Engineer: The starting design is a nanobody against bacterial large ribosomal subunit protein bL21.

Target: MYAVVVTGGKQYRVSEGDVVYVEKLNAEVESTIELDNVLVVSKDNGELVVGKPVVEGAKVSAKVLAQGKEKKVIVFKYKRKKDYRKKQGHRQAYTKIQIEKINA

Nanobody: EVQLVESGGGLVRAGGSLRLSCAASLRIDPFSINIFGWFRQDPGKEREFVAAIFDPGGFTSYPDSVKGRFTISKDNARNAVYLQMNNLKPEDTAVYYCAVIRINWRTRTQSDYWGQGTQVTVSS

Computed backbone of the complex, before any changes:
């Protein structure tokens, strides 16, 4: 079973137990959240439930594992310290979650 | 506008194989998901879901009646969706339709697009 959900203006395909990095959510680490903007559910028997545009009553619960910011990718182990001062404003905040339950 | 054109239908003996193709001209939209699917319909019956592939993501879904025998795939370079049908049975006889279900989650709209259908006949 999996679901397609939208949060923070982005779409994610999720299954129970998945660890997903999503757009920042205002939630405490270790808390449980619900994602209720569910567009599609694919059940284990192959049945598709397609939203019009959302699947009414569908919810995805997840545990917040961490809050963070995207780090610049460094091509190799050596850092280029001269570049990063002016680029700090472009780091994207994210929330790390683990999908606990898809209720459809 | 989305245009869907099916091909590859025909007559085949039970146990045989066919490959259906669907040319799918689709405008890219970052705020949508697209579900490319195959459906089939016998005269006098309701349309039956057969296979789906998601864009983005490439995930697939099949009902138990065809799982393991049918495979959906998508070739983005050719704008084509395929249905490989193996170990065909007489009960697979139907008109097969290519379809796209588009959900735009920003505008909160759903649109369905259907092809004209292609006949598949499986003789015993």
């Amino acid at each position: 079973m999996y679901a397609v959900v939208v949060t923070g203006g982005k779409q994610y395909r999720v299954s129970e137990g998945d660890v997903v990095y999503v757009e920042k959510l205002n939630a405490e680490v270790e808390s449980t959240i619900e994602l209720d903007n569910v567009l599609v559910v694919s059940k284990d028997n192959g049945e598709l439930v397609v939203g019009k545009p959302v699947v009414e009553g569908a919810k995805v619960s997840a545990k917040v594992l961490a809050q963070g910011k995207e780090k610049k990718v460094i091509v190799f182990k050596y850092k280029r310290k001269k570049d990063y001062r002016k680029k700090q404003g472009h780091r994207q905040a994210y929330t790390k979650i683990q999908i606990e339950k898809i209720n459809a | 506008e989305v245009q869907l054109v099916e091909s590859g239908g025909g007559l085949v003996r039970a146990g045989g194989s066919l490959r259906l193709s669907c040319a799918a001209s689709l405008r890219i939209d970052p705020f949508s998901i697209n579900i490319f699917g195959w459906f089939r319909q016998d005269p006098g019956k309701e349309r039956e879901f057969v296979a789906a592939i998601f864009d983005p993501g490439g995930f697939t879904s099949y009902p138990d009646s065809v799982k393991g025998r049918f495979t959906i795939s998508k070739d983005n370079a050719r704008n084509a969706v395929y249905l490989q049908m193996n170990n065909l049975k007489p009960e697979d006889t139907a008109v097969y339709y290519c379809a796209v279900i588009r959900i735009n989650w920003r505008t909160r709209t759903q649109s369905d697009y259907w092809g004209q259908g292609t006949q598949v006949t499986v003789s015993s």

How does it sit?

Analyst: Structures and outcomes here are all computed, with no lab measurement behind them. Numbering runs sequentially along each chain, not by an antibody scheme. The nanobody covers a largely hydrophobic patch of target strands, including Val4, Leu39, Val40, Leu48 and Val50, using Ile33 and Ile35 in CDR1, framework Phe49, Phe54 in CDR2, and Ile101, Ile103 and Trp105 in CDR3.

Engineer: Does serine 61 to aspartate improve the fit?

Analyst: No, predicted binding worsens. This CDR2 serine hydrogen-bonds to target Ser42 and the Gly46 backbone, whereas the mutant has no reliable pose. Aspartate may fail because it adds charge and cannot donate a hydrogen bond.

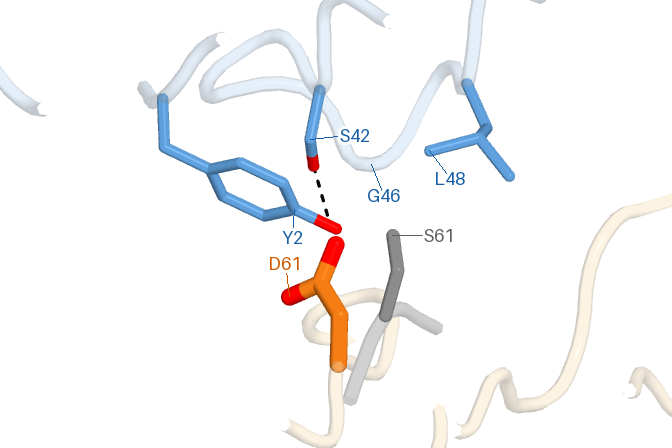
Serine 61 to aspartate near target Ser42 and Gly46, with the old side chain gray, the new orange and target residues blue. Dashes in these pictures mark polar contacts in a single prediction; the text goes by what most predictions agree on, which may be fewer bonds.

Engineer: Does phenylalanine 59 to leucine strengthen binding?

Analyst: No, it is predicted to weaken. The CDR2 ring rests on target Tyr2 and Arg13. With leucine the placement is uncertain, leaving the cause open.

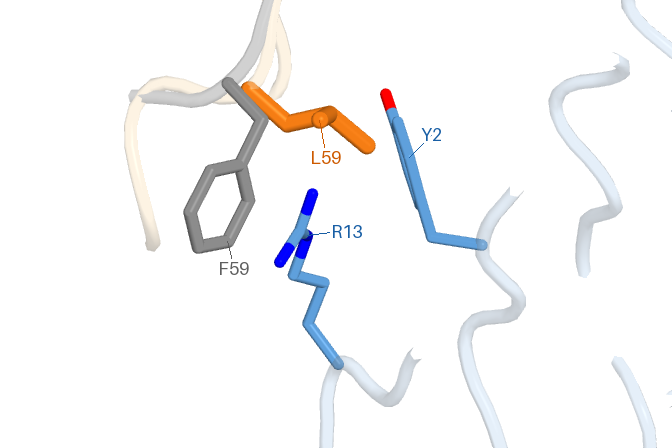
Phenylalanine 59 to leucine, overlaid on the earlier pose, with target Tyr2 and Arg13.

Engineer: Does proline 56 to leucine gain or lose affinity?

Analyst: Neither; predicted affinity holds. Both residues only graze target Gln11 from CDR2. A new backbone hydrogen bond between binder Asp64 and target Asn45 brings no evident benefit.

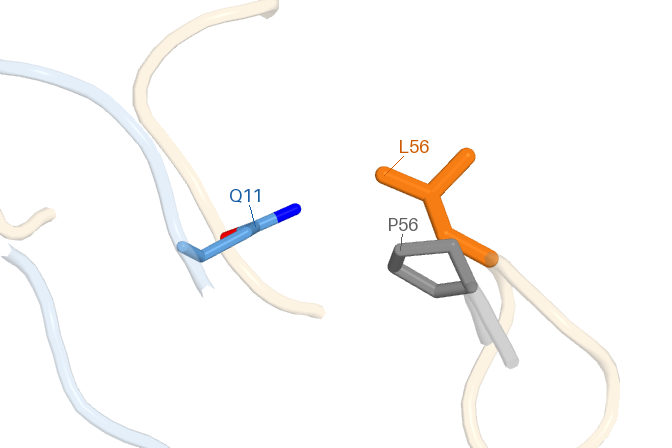
Proline 56 to leucine beside target Gln11.

Engineer: Do isoleucine 35 to tyrosine and phenylalanine 54 to tyrosine together push affinity up or down?

Analyst: Down, in the prediction. The original residues cover target Val50, Val40 and Leu48, and the mutant finds no convincing pose. Hydroxyls may suit that greasy surface poorly, but neither mutation can be singled out.

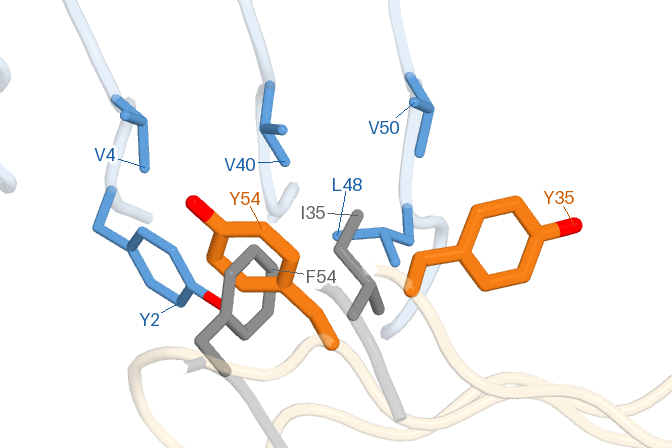
Isoleucine 35 and phenylalanine 54, each to tyrosine, near target Val40, Leu48 and Val50.

Engineer: Imagine only glycine 57 to aspartate. How does that compare?

Analyst: Expected affinity is comparable. This CDR2 position goes from no stable contact to a salt bridge with target Arg13. Shedding water and losing glycine's flexibility may offset the attraction.

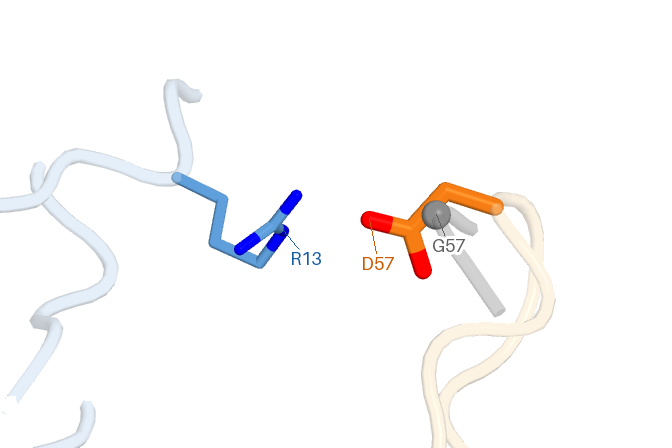
Glycine 57 to aspartate beside target Arg13.

Engineer: Does phenylalanine 59 to glycine improve complementarity?

Analyst: No, modelled binding is unchanged. Packing on target Tyr2 and Arg13 nearly vanishes, and binder Ile33 leaves target Gln11 and Leu39. Binder Thr60 gains a backbone hydrogen bond to Tyr2, perhaps compensating. The ring seems dispensable, so its loss alone doesn't explain leucine's result.

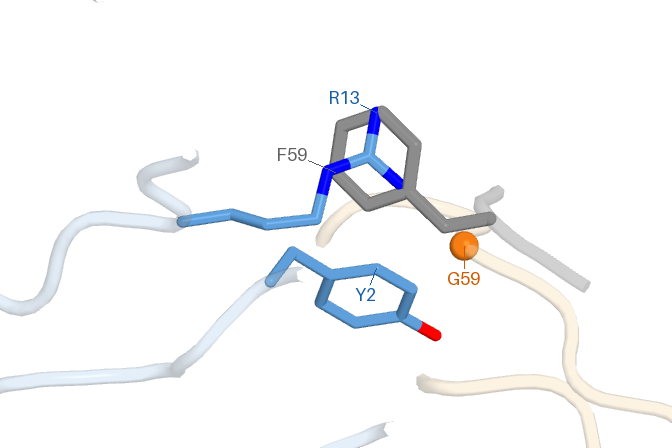
Phenylalanine 59 to glycine near target Tyr2 and Arg13.

Engineer: Does phenylalanine 54 to leucine tighten binding?

Analyst: Yes, predicted binding is far stronger, and this becomes the baseline. The side chain trades target Val40 and Leu48 for Tyr2. Binder Ile103 gains target Gly51, while Ile33 loses Gln11 and Leu39, and Ile35 loses Val50. A smaller hydrophobe may let the loops settle better.

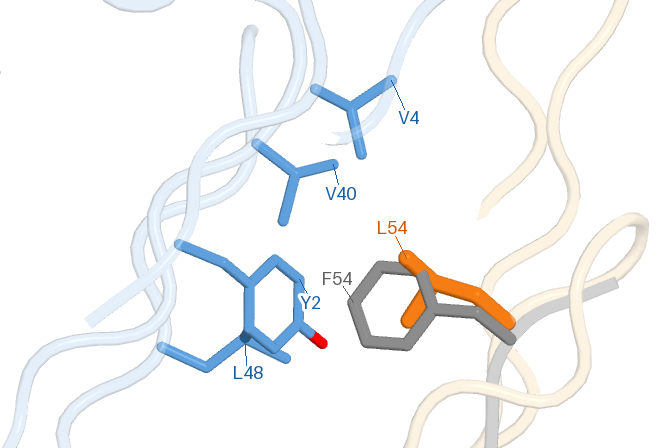
Phenylalanine 54 to leucine among target Tyr2, Val4, Val40 and Leu48.

Engineer: On that baseline, does glycine 57 to aspartate gain or lose affinity?

Analyst: It loses predicted affinity. Aspartate packs against target Arg13 and forms the salt bridge, and binder Ile33 regains target Leu39. Those contacts don't explain the drop, but the bridge helps in neither setting.

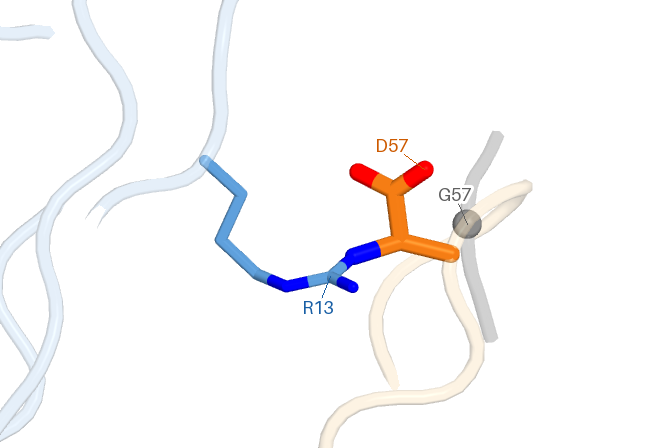
Glycine 57 to aspartate with target Arg13.

Engineer: Which way does isoleucine 33 to tryptophan push affinity?

Analyst: Sharply down, as modelled. Isoleucine sits against target Val4, while the mutant has no dependable pose. The large indole probably doesn't fit.

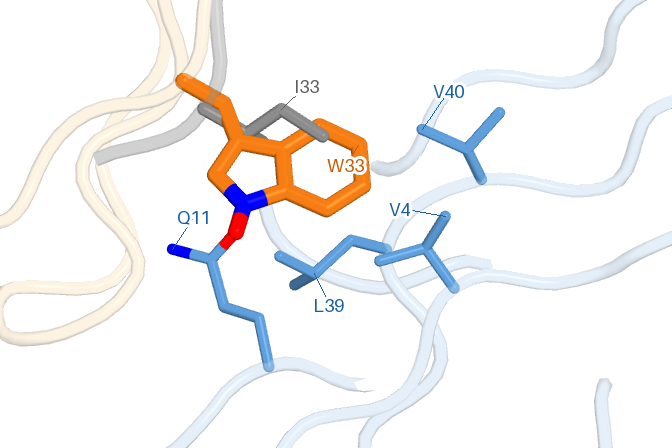
Isoleucine 33 to tryptophan near target Val4, Gln11, Leu39 and Val40.

Engineer: Suppose the only difference is serine 32 to alanine.

Analyst: Predicted affinity is roughly unchanged. Either CDR1 residue just brushes target Gln11, so the hydroxyl seems to matter little. Binder Phe59 picks up target Tyr2.

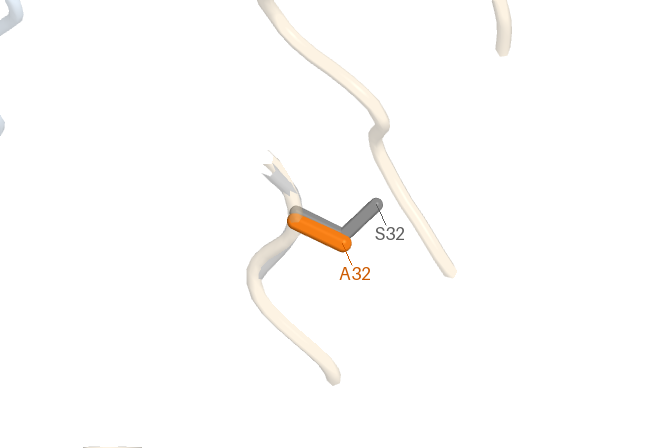
Serine 32 to alanine, with no target residue close enough to draw.

Engineer: Do serine 32 to aspartate and arginine 108 to lysine improve the interface?

Analyst: No, computed binding worsens. Asp32 loses the faint contact with target Gln11, while Lys108 in CDR3 packs on target Pro53, which arginine only skimmed. Binder Ile33 and Ile35 recover their starting contacts, but Leu54 loses target Tyr2 and Ile103 loses Gly51. That reversion may be the cost, whichever mutation causes it.

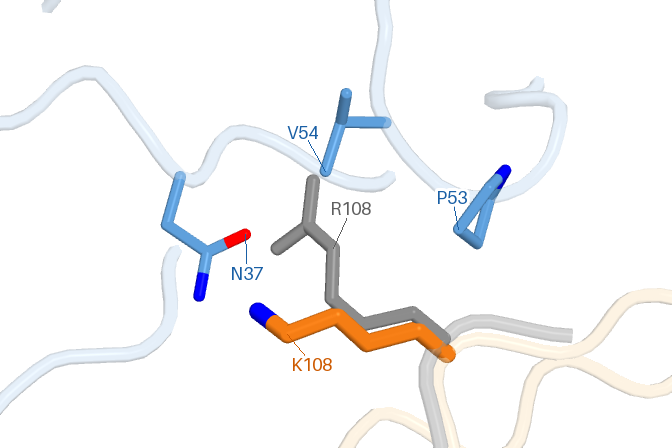
Arginine 108 to lysine near target Asn37, Pro53 and Val54.

Engineer: Does leucine 54 to alanine strengthen binding?

Analyst: No, predicted binding is far weaker. Leucine leans on target Tyr2; alanine leaves no trustworthy pose. The site appears to need some bulk, with leucine fitting between too little and too much.

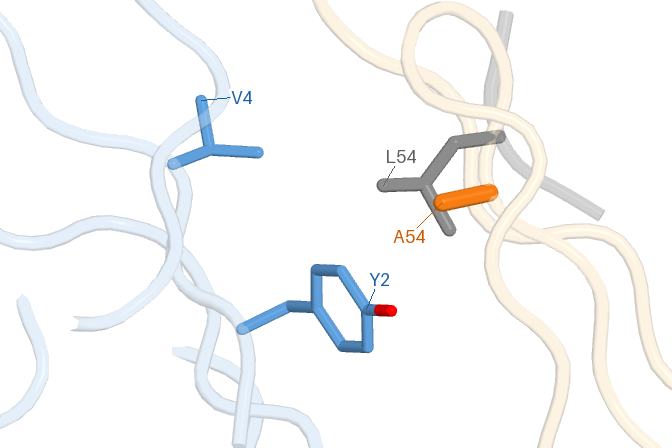
Leucine 54 to alanine near target Tyr2 and Val4.

Engineer: Does leucine 54 to phenylalanine with phenylalanine 59 to tyrosine gain or lose affinity?

Analyst: It is predicted to lose. Phe54 reaches target Tyr2, Val4, Val40 and Leu48, and Tyr59 keeps Arg13. But binder Ile33 and Ile35 shift off target Val4 and Val40 onto Leu39 and Val50, and Ile103 loses Gly51. This fits the earlier preference for leucine, though tyrosine's share is unknown.

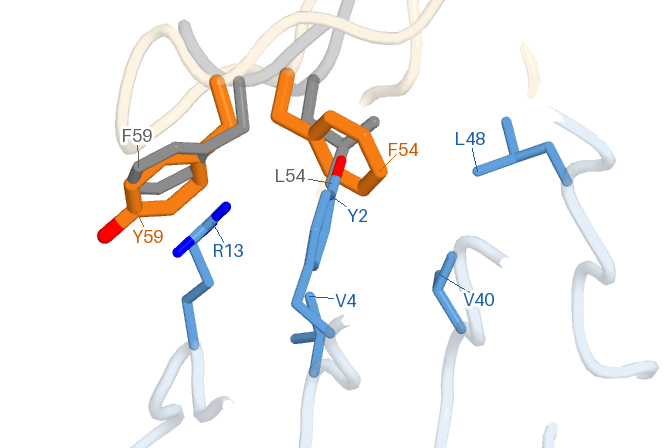
Leucine 54 to phenylalanine and phenylalanine 59 to tyrosine, with target Tyr2, Val4, Arg13, Val40 and Leu48.

Engineer: Does isoleucine 33 to leucine move affinity up or down?

Analyst: Up, by prediction, making it the baseline. Leucine keeps target Val4 and adds Leu39 and Val40, while binder Phe59 gains target Tyr2. Branching farther from the backbone probably spreads the same volume better over this patch.

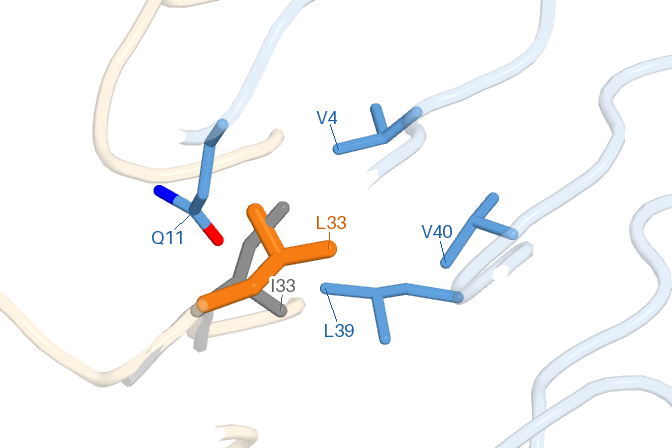
Isoleucine 33 to leucine among target Val4, Gln11, Leu39 and Val40.

Engineer: Picture asparagine 34 to aspartate with phenylalanine 59 to glycine. How does that compare?

Analyst: Predicted affinity is higher, and both carry forward. CDR1 position 34 makes no lasting contact either way, and Gly59 gives up most packing on target Tyr2 and Arg13. Target Gln11 loses its hydrogen bond with binder Trp105 but gains a backbone hydrogen bond from Ser32 and packing from Pro56. Binder Arg108 settles on target Pro53. The benefit looks indirect, and neither mutation is isolated on this baseline.

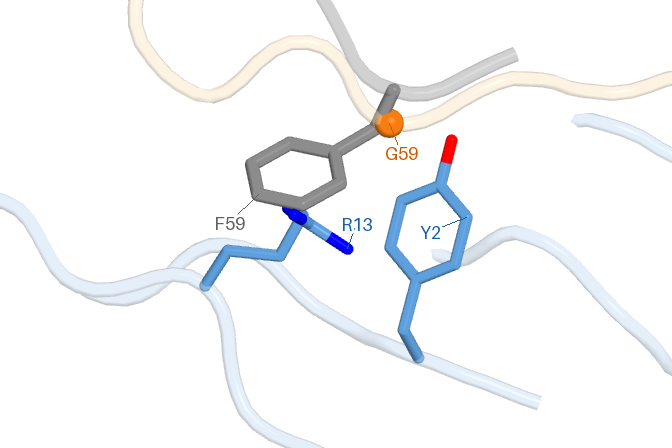
Phenylalanine 59 to glycine beside target Tyr2 and Arg13.

Engineer: Does serine 32 to alanine improve the fit now?

Analyst: No, predicted binding holds steady. The hydrogen bond to target Gln11 uses the backbone, so alanine keeps it. Binder Arg108 slips off target Pro53 without apparent cost.

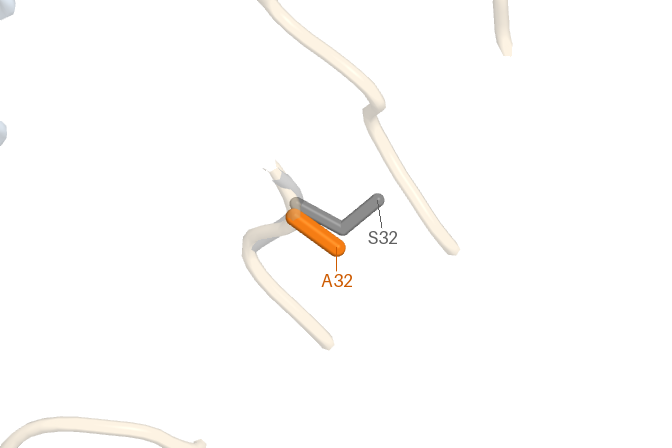
Serine 32 to alanine, with no target residue near enough to show.

Engineer: Does tryptophan 105 to tyrosine strengthen binding?

Analyst: No, modelled binding stays about the same. Tyrosine keeps target Val6, Gln11 and Leu39, losing Gly9. Binder Leu33 gains target Gln11, and Arg108 loses Pro53. The smaller ring seems sufficient.

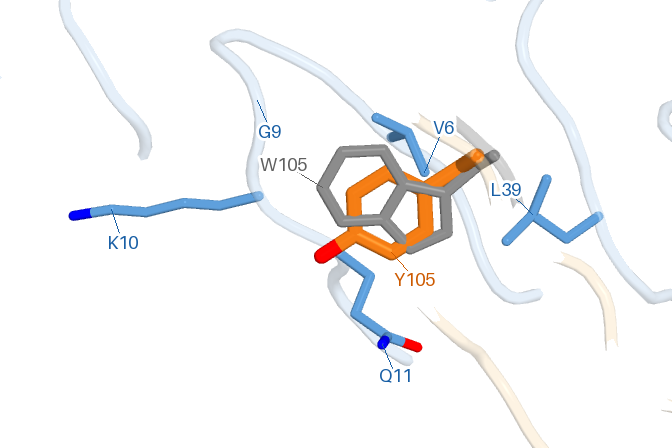
Tryptophan 105 to tyrosine with target Val6, Gly9, Gln11 and Leu39.

Engineer: Is affinity gained or lost with phenylalanine 31 to tyrosine?

Analyst: Neither; it is predicted to be conserved. Neither ring at this CDR1 position consistently meets the target, so the hydroxyl likely faces solvent.

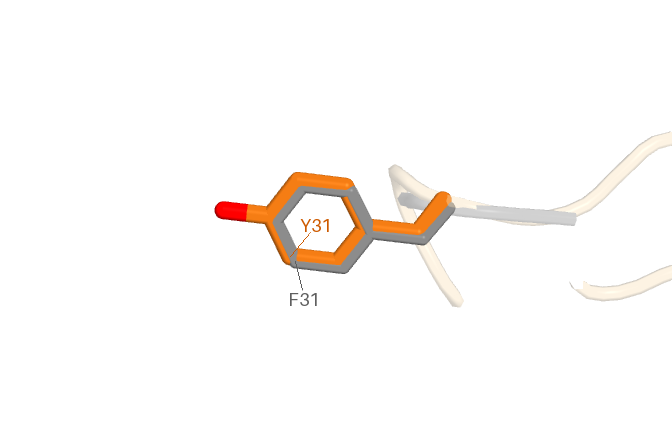
Phenylalanine 31 to tyrosine, with no target residue close enough to draw.

Engineer: Do serine 32 to asparagine and serine 61 to arginine send affinity up or down?

Analyst: Far down, in the prediction. Asn32 keeps the backbone bond to target Gln11. Arg61 still bonds to target Ser42 and reaches the Lys43 backbone, but merely packs against Gly46. Binder Leu33 loses target Val40, and Thr60 loses its bond to Tyr2. Crowding by arginine is plausible, though the pair isn't separated.

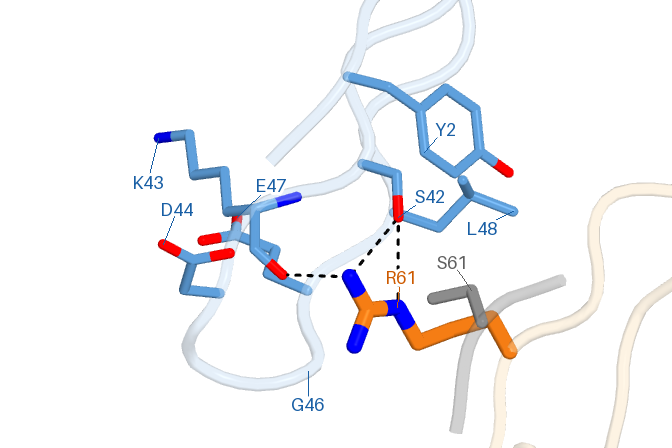
Serine 61 to arginine near target Tyr2, Ser42, Lys43 and Gly46.

Engineer: Which design comes out best overall?

Analyst: The one combining Leu33, Asp34, Leu54 and Gly59. It has a confidently modelled interface and is predicted to bind far better than the start.

Final sequence: EVQLVESGGGLVRAGGSLRLSCAASLRIDPFSLDIFGWFRQDPGKEREFVAAILDPGGGTSYPDSVKGRFTISKDNARNAVYLQMNNLKPEDTAVYYCAVIRINWRTRTQSDYWGQGTQVTVSS

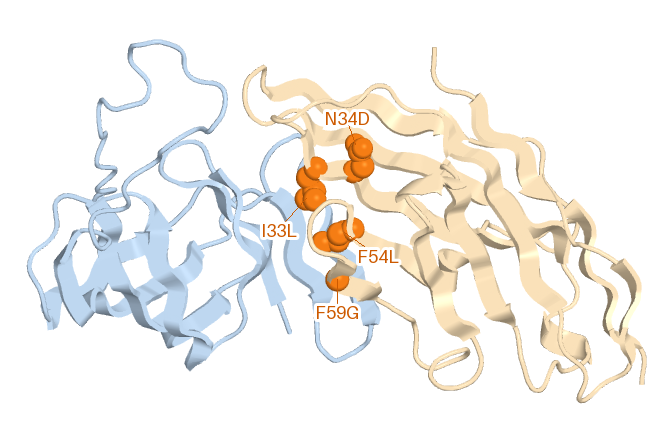
The final complex, target pale blue and binder pale orange, with side chains that differ from the start as orange spheres.

Engineer: What does this target want from a binder?

Analyst: The predictions favor medium-sized hydrophobes on its strands: leucine at binder position 33 against target Val4, Leu39 and Val40, and at 54 against Tyr2. Binder Ile35, Phe49, Ile101 and Ile103 complete that surface, and either tryptophan or tyrosine at 105 covers target Val6, Gln11 and Leu39. At the edge, they favor serine at 61 for target Ser42 and Gly46, and glycine at 57 and 59, the latter alongside Asp34, with binder backbone bonding to target Tyr2, Gln11 and Arg13.

They argue against tryptophan at 33, alanine or an aromatic at 54, leucine at 59 and charge at 61. A salt bridge from 57 to target Arg13 brings no predicted gain and can cost affinity.